The target was a DNA/RNA-binding protein Alba-like domain-containing protein from Methanobacterium, of which the sequence used may represent a single domain.

Target sequence: MIVKIGTKKAGSYIDFIKHNPCEILEILSKGFNNSKAVYVAAVMGEQGYNITDFNICTENIGKREPLAVLKIEMRANNGSKVKFG

The binder was an antibody Fv, comprising heavy and light variable domains.

Starting sequence: VH: DVQLQESGPSLVKPSQTLSLTCSVTGDSISSDFWSWIRKFPGNRLEYMGYVFNSEIFYYNPSLKSRISITRDTSKNQYYLDLNSVTTEDTATYYCANDELDYWGQGTLVTVSA VL: DIVLTQSPATLSVTPGNSVSLSCRASQSSFGDVHWYQQKSHESPRLLIKATSERMSGIPSRFSGSGSGTDFTLSINSVETEDFGMYFCQQEFVGLVTFGGGTKLEIK

Modelled complex:
Amino acid sequence: MIVKIGTKKAGSYIDFIKHNPCEILEILSKGFNNSKAVYVAAVMGEQGYNITDFNICTENIGKREPLAVLKIEMRANNGSKVKFG
Amino acid sequence: DVQLQESGPSLVKPSQTLSLTCSVTGDSISSDFWSWIRKFPGNRLEYMGYVFNSEIFYYNPSLKSRISITRDTSKNQYYLDLNSVTTEDTATYYCANDELDYWGQGTLVTVSA
Amino acid sequence: DIVLTQSPATLSVTPGNSVSLSCRASQSSFGDVHWYQQKSHESPRLLIKATSERMSGIPSRFSGSGSGTDFTLSINSVETEDFGMYFCQQEFVGLVTFGGGTKLEIK
């Protein structure tokens, strides 16, 4: 499942992931949203997901203020879906 | 000052593949997300999906296995392929950046026998 | 799936009067909406992002508000160049949806 982090609060993404459990979670972000993506990943790490990959690249090297693009891949423990409720 | 321009055929026969190119100038397409959107007759907009690279992309579930969005960073272009088209795929197709604040001019594609 | 319902479908107004365009999400929304204007033979133009943030170069007569499932684009003292289509849009976790649009036309 791909979760692209946008301008909403981190809790919105966390709640979405909790209500849509999956085996493989990919969290994507750009620029200002990168700190939020790291926070969401950290919270999901406490919820039975493990980080399996972490990639950083920069958009467009020619720009005055290029933005970092972040991909965090996580996998649910032992193939079990994480549920709350 | 990012500029996007769609190109490709204006007429496609039913059951064929619709293939479009977006040429981007003023910015590199590397390390960013790039979108396709279409507007049907009657002014309905549909987000089709985005590409970041060969491993990271998103396709609207309504299009499922019919759609492919790819890129060529050496040409600074990205592409839309829509398989098995019908007359219901007649629309104006737009390419756009991630934030959807820079759009191409749009290209009308008619699907007709 | 989240459906964005815009109302009214058509809004007839005399220039100089003020109007409000409605966008309603079909279920609990996970955030803000964005507003676009599209005139005949033009590409969509982003007016308002994140419910209320006016884009650079957009006249101050355009404003956005709302939360939850109900969002509004307001145009104070409509000008003749404002006629055209208006769309709301919501994005969350890669899911992008557009409203059906409101046509703003001269009365």

The site spanned a strand surface bearing K4, L28, K30, E59 and V69, a loop running from G6 to K9, the adjoining helix with S12, Y13 and F16, and a second loop from N60 to R64. Binder residues carry the prefix H: or L:, and target residues have none. Numbering is sequential along each chain and follows no antibody convention. All structures and effects on binding were computational predictions, and none was measured.

In the starting model, the heavy chain covered the strands, with H:F33 against K4, L28 and V69, and with H:D32, H:D98 and H:E99 forming salt bridges to K30. The light chain met the K8 loop and the helix. Each candidate was compared with the baseline, the best design up to that point.

With L:V93Y included, the binder was predicted to track the baseline closely. In CDR-L3, the valine had rested against V3, Y13 and F16. The tyrosine kept Y13 and F16 but exchanged V3 for K8 and S12. The pose also shifted, so that H:R71 paired with E59, H:D32 moved away from it and H:F33 lost L28. These gains and losses may have cancelled, and the valine was retained.

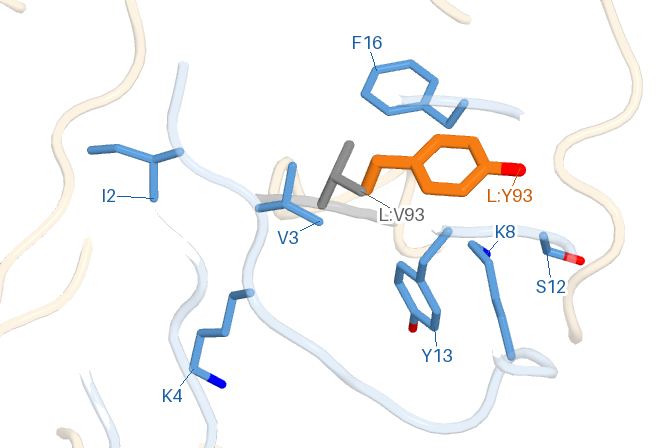
L:V93Y is shown with target residues including V3, K8, S12, Y13 and F16, with the old side chain in gray, the new one in orange and the target's residues in blue. The close-ups each come from a single predicted structure, whose polar contacts are dashed; the discussion ignores those that don't recur across predictions.

On substitution of H:F33R, predicted binding suffered severely. The CDR-H1 phenylalanine had lain on L28, V69 and K4, a surface suited to a flat, nonpolar ring. No reliable pose was obtained for the variant, so its contacts could not be assessed. Arginine plausibly both disrupted the packing and brought positive charge close to K4. The substitution was discarded.

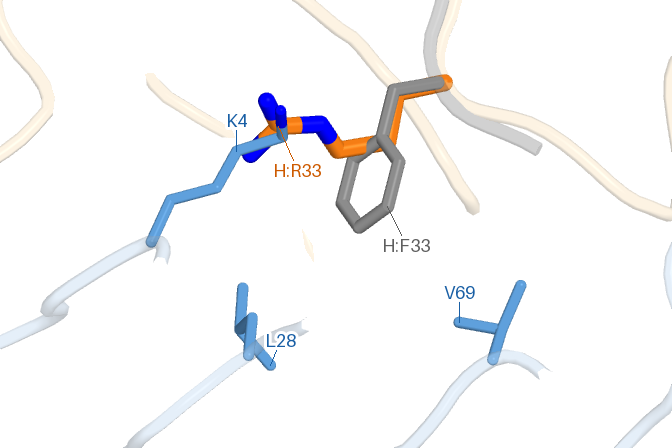
The H:F33R variant is laid onto the earlier design's pose, with K4, L28 and V69.

H:S31T yielded a binder expected to grip the target about as firmly as the baseline. The CDR-H1 serine had hydrogen-bonded to the T58 backbone and touched E59. Threonine, with its extra methyl group, lay against C57 and E59 but lacked the hydrogen bond. The apparent trade of a polar contact for packing brought no advantage, and the serine stayed.

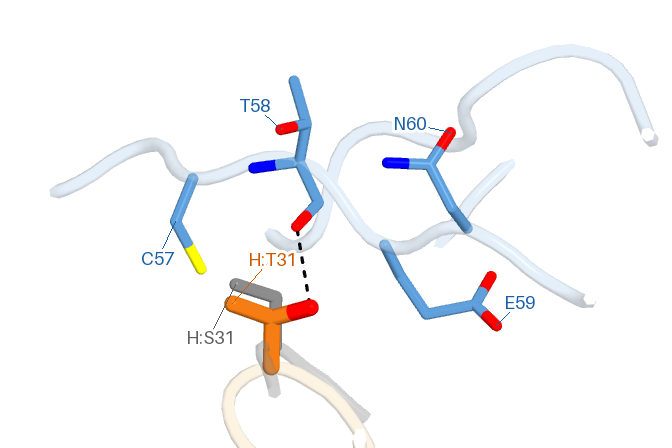
H:S31T is shown with C57, T58, E59 and N60.

If H:S28T were made, binding would probably be little changed, according to the prediction. The serine, also in CDR-H1, had made no persistent contact. Threonine packed against N60 and formed a hydrogen bond with it between the two backbones. These additions at the margin of the site evidently counted for little, and the substitution was not kept.

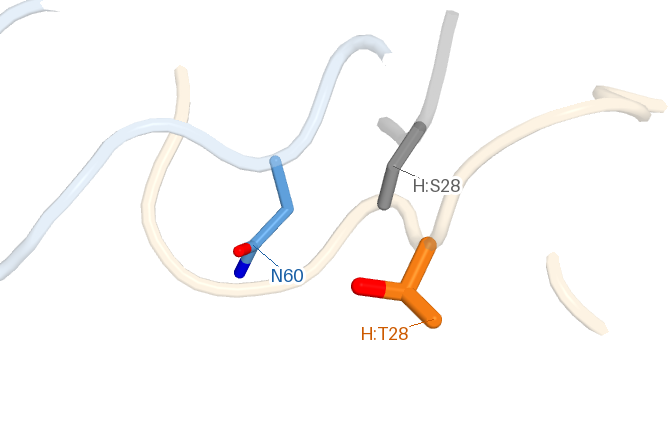
H:S28T is shown with N60.

Bearing L:F30V, the binder was predicted to bind more strongly. In CDR-L1, the phenylalanine had leaned on K8, whereas the smaller valine met K9. Elsewhere, L:Q90 gained a hydrogen bond to K8 and H:E99 a salt bridge to R64. Removing the bulky ring may have let the antibody settle better against the lysine-bearing loop, so the benefit need not have come from the valine's own contact. This candidate became the baseline.

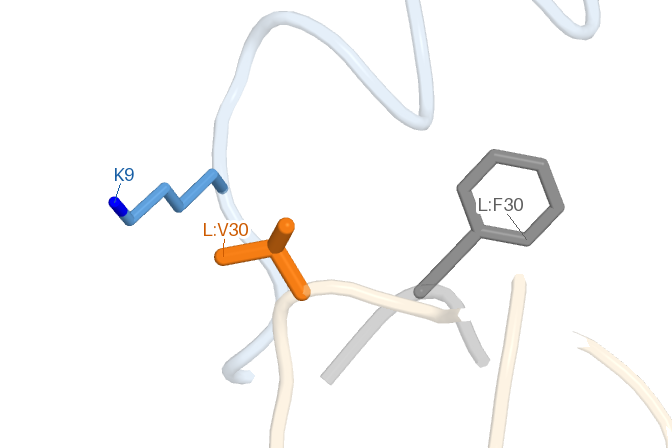
L:F30V is shown with K9, with the old binder laid onto the new pose.

The modelled interaction benefited from the neighbouring substitution L:S29D. The serine had only grazed K8. The aspartate hydrogen-bonded to S12 and, through its own backbone, to K8, while the bond from L:Q90 to K8 disappeared. A carboxylate is a good acceptor for a serine hydroxyl, and its charge probably suited the surroundings of K8 and K9, although no salt bridge was seen. L:S29D was carried forward with L:F30V.

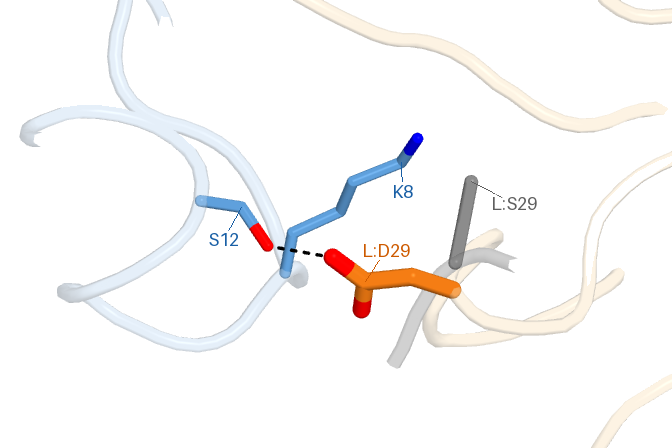
L:S29D is shown with K8 and S12.

With L:D32E in place, the binder was expected to perform much like the baseline. This CDR-L1 aspartate had packed against T7. Glutamate preserved the charge and the packing and added a hydrogen bond to T7 from its backbone, while H:D27 gained contact with I61. The longer side chain found no new partner, which may explain the neutral result. The aspartate was retained.

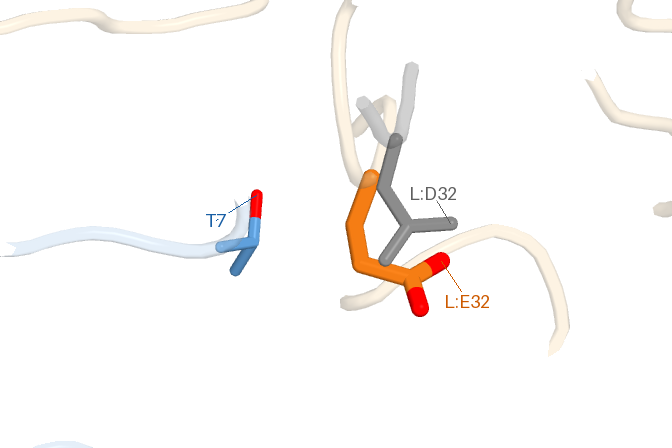
L:D32E is shown with T7.

In the case of L:E91Q, predicted binding suffered. The CDR-L3 glutamate had hydrogen-bonded to the T7 backbone. Glutamine lost this bond and instead used its own backbone to bond to K8, as did L:V30. The heavy chain gained contacts with I61 and E59 but lost that between H:D27 and N60. Because glutamine is close to glutamate in size, the loss suggested that the carboxylate mattered beside this lysine-rich loop. The substitution was rejected.

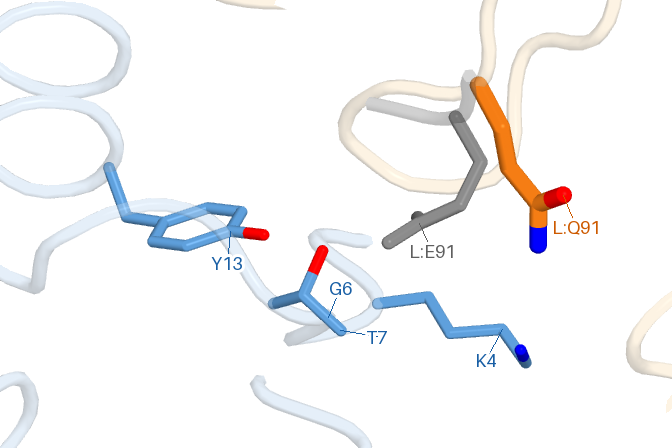
L:E91Q is shown with K4, G6, T7 and Y13.

H:F33K gave a binder predicted to hold the target far less firmly than the baseline. The phenylalanine now contacted K30 as well as K4, L28 and V69. As with arginine, the variant could not be placed with confidence. Both results were consistent with a need for nonpolar packing and an intolerance of positive charge near the target's lysines, but they did not separate the two. The phenylalanine was kept.

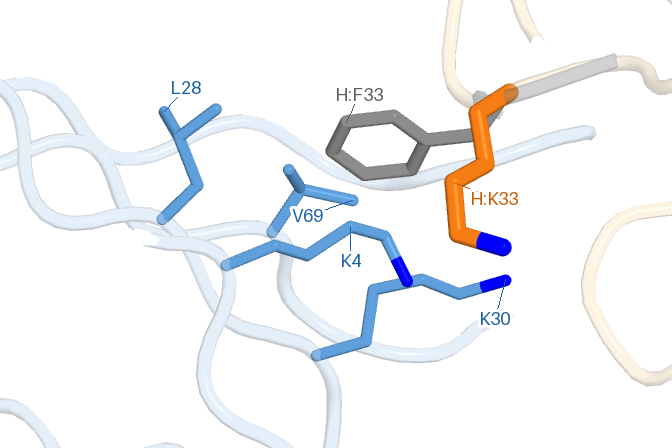
The H:F33K variant is laid onto the earlier design's pose, with K4, L28, K30 and V69.

If L:E91G were made, the prediction was that binding would be compromised. Glycine lost the hydrogen bond to the T7 backbone and made no lasting contact of its own. The pose moved, bringing H:Y50 onto L28 and H:F52 onto E59 and L67, while separating H:I56 from K71 and H:D27 from N60. Glycine and glutamine both removed the negative charge, the simplest shared explanation for their effects. The glutamate remained.

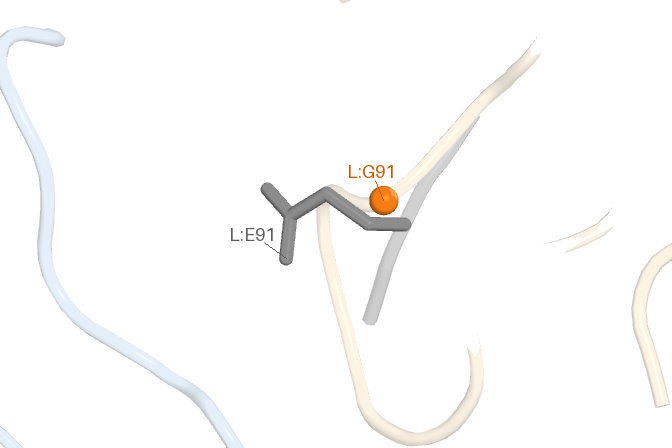
L:E91G is shown with the old binder laid onto the new pose and no target residue close enough to be drawn.

Carrying H:D32S, the binder was computed to bind more strongly. The CDR-H1 aspartate had formed a salt bridge with K30 and a hydrogen bond with N60, but it had also pressed against the like-charged E59. Serine gave up both bonds and hydrogen-bonded to E59 instead. H:D27 moved from N60 to I61, H:W34 also reached I61, and H:D98 packed on K30 as H:F33 left it. Turning a repulsion into a hydrogen bond probably outweighed the lost salt bridge, particularly as H:D98 and H:E99 still paired with K30. This candidate became the baseline.

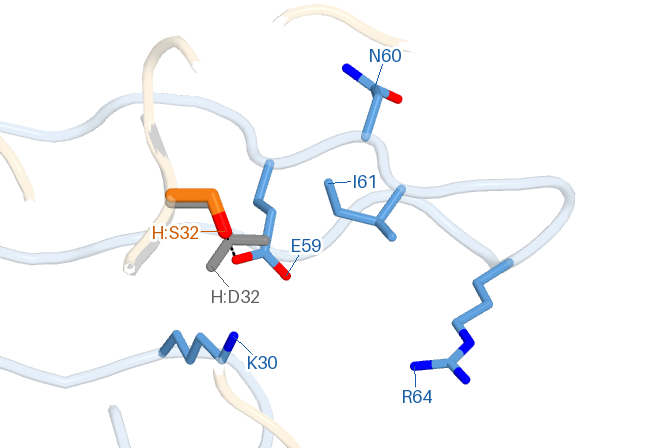
H:D32S is shown with K30, E59, N60, I61 and R64.

The predicted interaction was essentially unaffected by H:I56L. In CDR-H2, the isoleucine had packed on L28 and K71. Leucine kept both and also reached I2. Either aliphatic shape appeared adequate for this part of the strand surface, and the isoleucine was left in place.

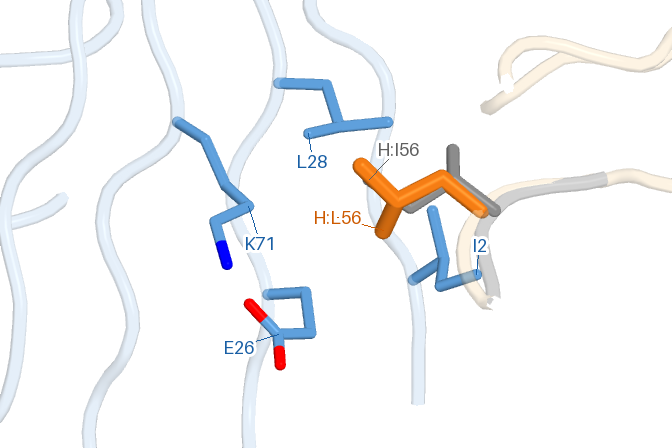
H:I56L is shown with I2, E26, L28 and K71.

With H:Y50F included, the binder was expected to stay level with the baseline. The CDR-H2 tyrosine had lain against K4, and phenylalanine contacted both K4 and L28, suggesting that the hydroxyl was dispensable. L:E91 lost its bond to the T7 backbone without a net penalty, a further hint that its charge mattered more than that bond alone. The substitution was not adopted.

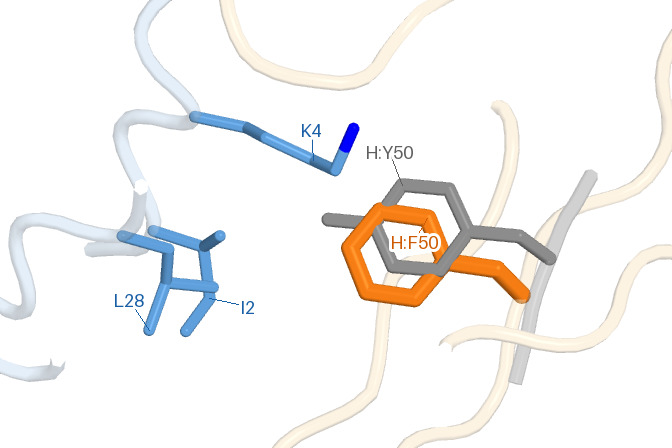
H:Y50F is shown with I2, K4 and L28.

As for L:D32N, computed binding was about the same. In this baseline the aspartate packed on T7 and hydrogen-bonded to it through its backbone. Asparagine kept only the packing. Neither that bond nor the negative charge seemed essential here, in contrast to the charge at L:E91, and the baseline stood.

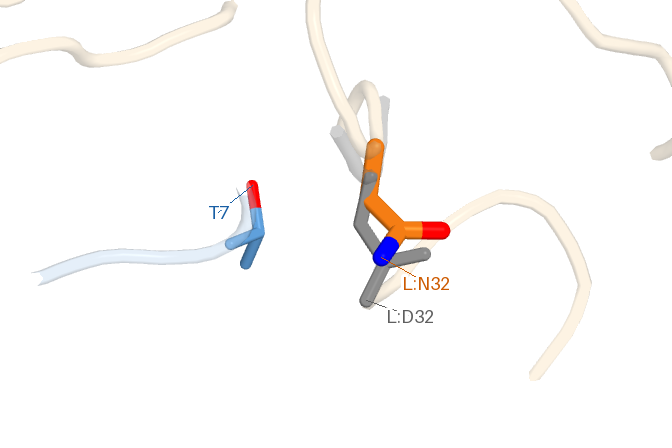
L:D32N is shown with T7.

L:D32L produced a binder predicted to grip the target about as firmly as the baseline. Leucine preserved both the packing and the backbone hydrogen bond to T7. Acidic, amide and aliphatic side chains had thus performed alike, and all had touched T7, so the position appeared largely indifferent to polarity. The aspartate was retained.

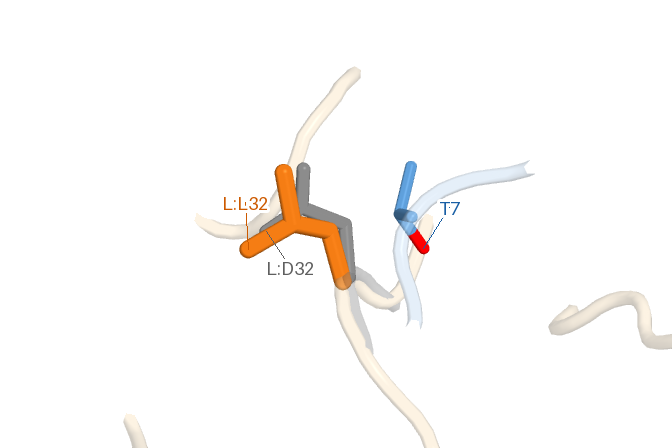
L:D32L is shown with T7.

The best design overall combined L:F30V, L:S29D and H:D32S. It was predicted to bind far better than the starting design, and its interface was modelled with confidence.

Final sequence: VH: DVQLQESGPSLVKPSQTLSLTCSVTGDSISSSFWSWIRKFPGNRLEYMGYVFNSEIFYYNPSLKSRISITRDTSKNQYYLDLNSVTTEDTATYYCANDELDYWGQGTLVTVSA VL: DIVLTQSPATLSVTPGNSVSLSCRASQSDVGDVHWYQQKSHESPRLLIKATSERMSGIPSRFSGSGSGTDFTLSINSVETEDFGMYFCQQEFVGLVTFGGGTKLEIK

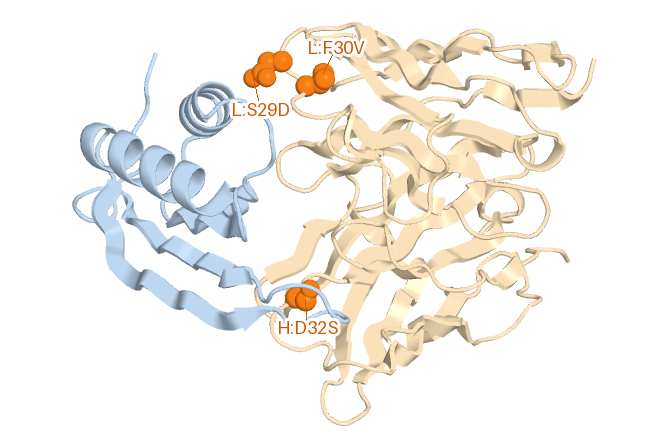
The whole final complex is shown with the target in pale blue, the binder in pale orange and the side chains that differ from the start as orange spheres.

On the strand surface, the predictions favored the aromatic H:F33 over K4, L28 and V69, flanked by H:Y50, H:F52 and H:I56. H:D98 paired with K4 and K30, and H:E99 with K30, while a small neutral hydrogen-bonding residue, H:S32, suited the adjacent E59. Beside the K8 loop, they favored the carboxylates of L:D29 and L:E91 and valine over phenylalanine at L:30. In the final model, L:F92 and L:V93 also covered Y13 and F16, H:W34 and H:Y102 met I61, and H:D101 paired with R64, although of these only L:V93 was varied.

The substitutions tried at H:28, H:31, H:50, H:56, L:32 and L:93 were tolerated, but added contacts there brought no predicted gain. The predictions argued most strongly against a basic residue at H:33, and also against removing the carboxylate at L:91 or keeping one at H:32. Negative charge was therefore favored at particular positions near the target's lysines, and disfavored where H:32 pressed against E59.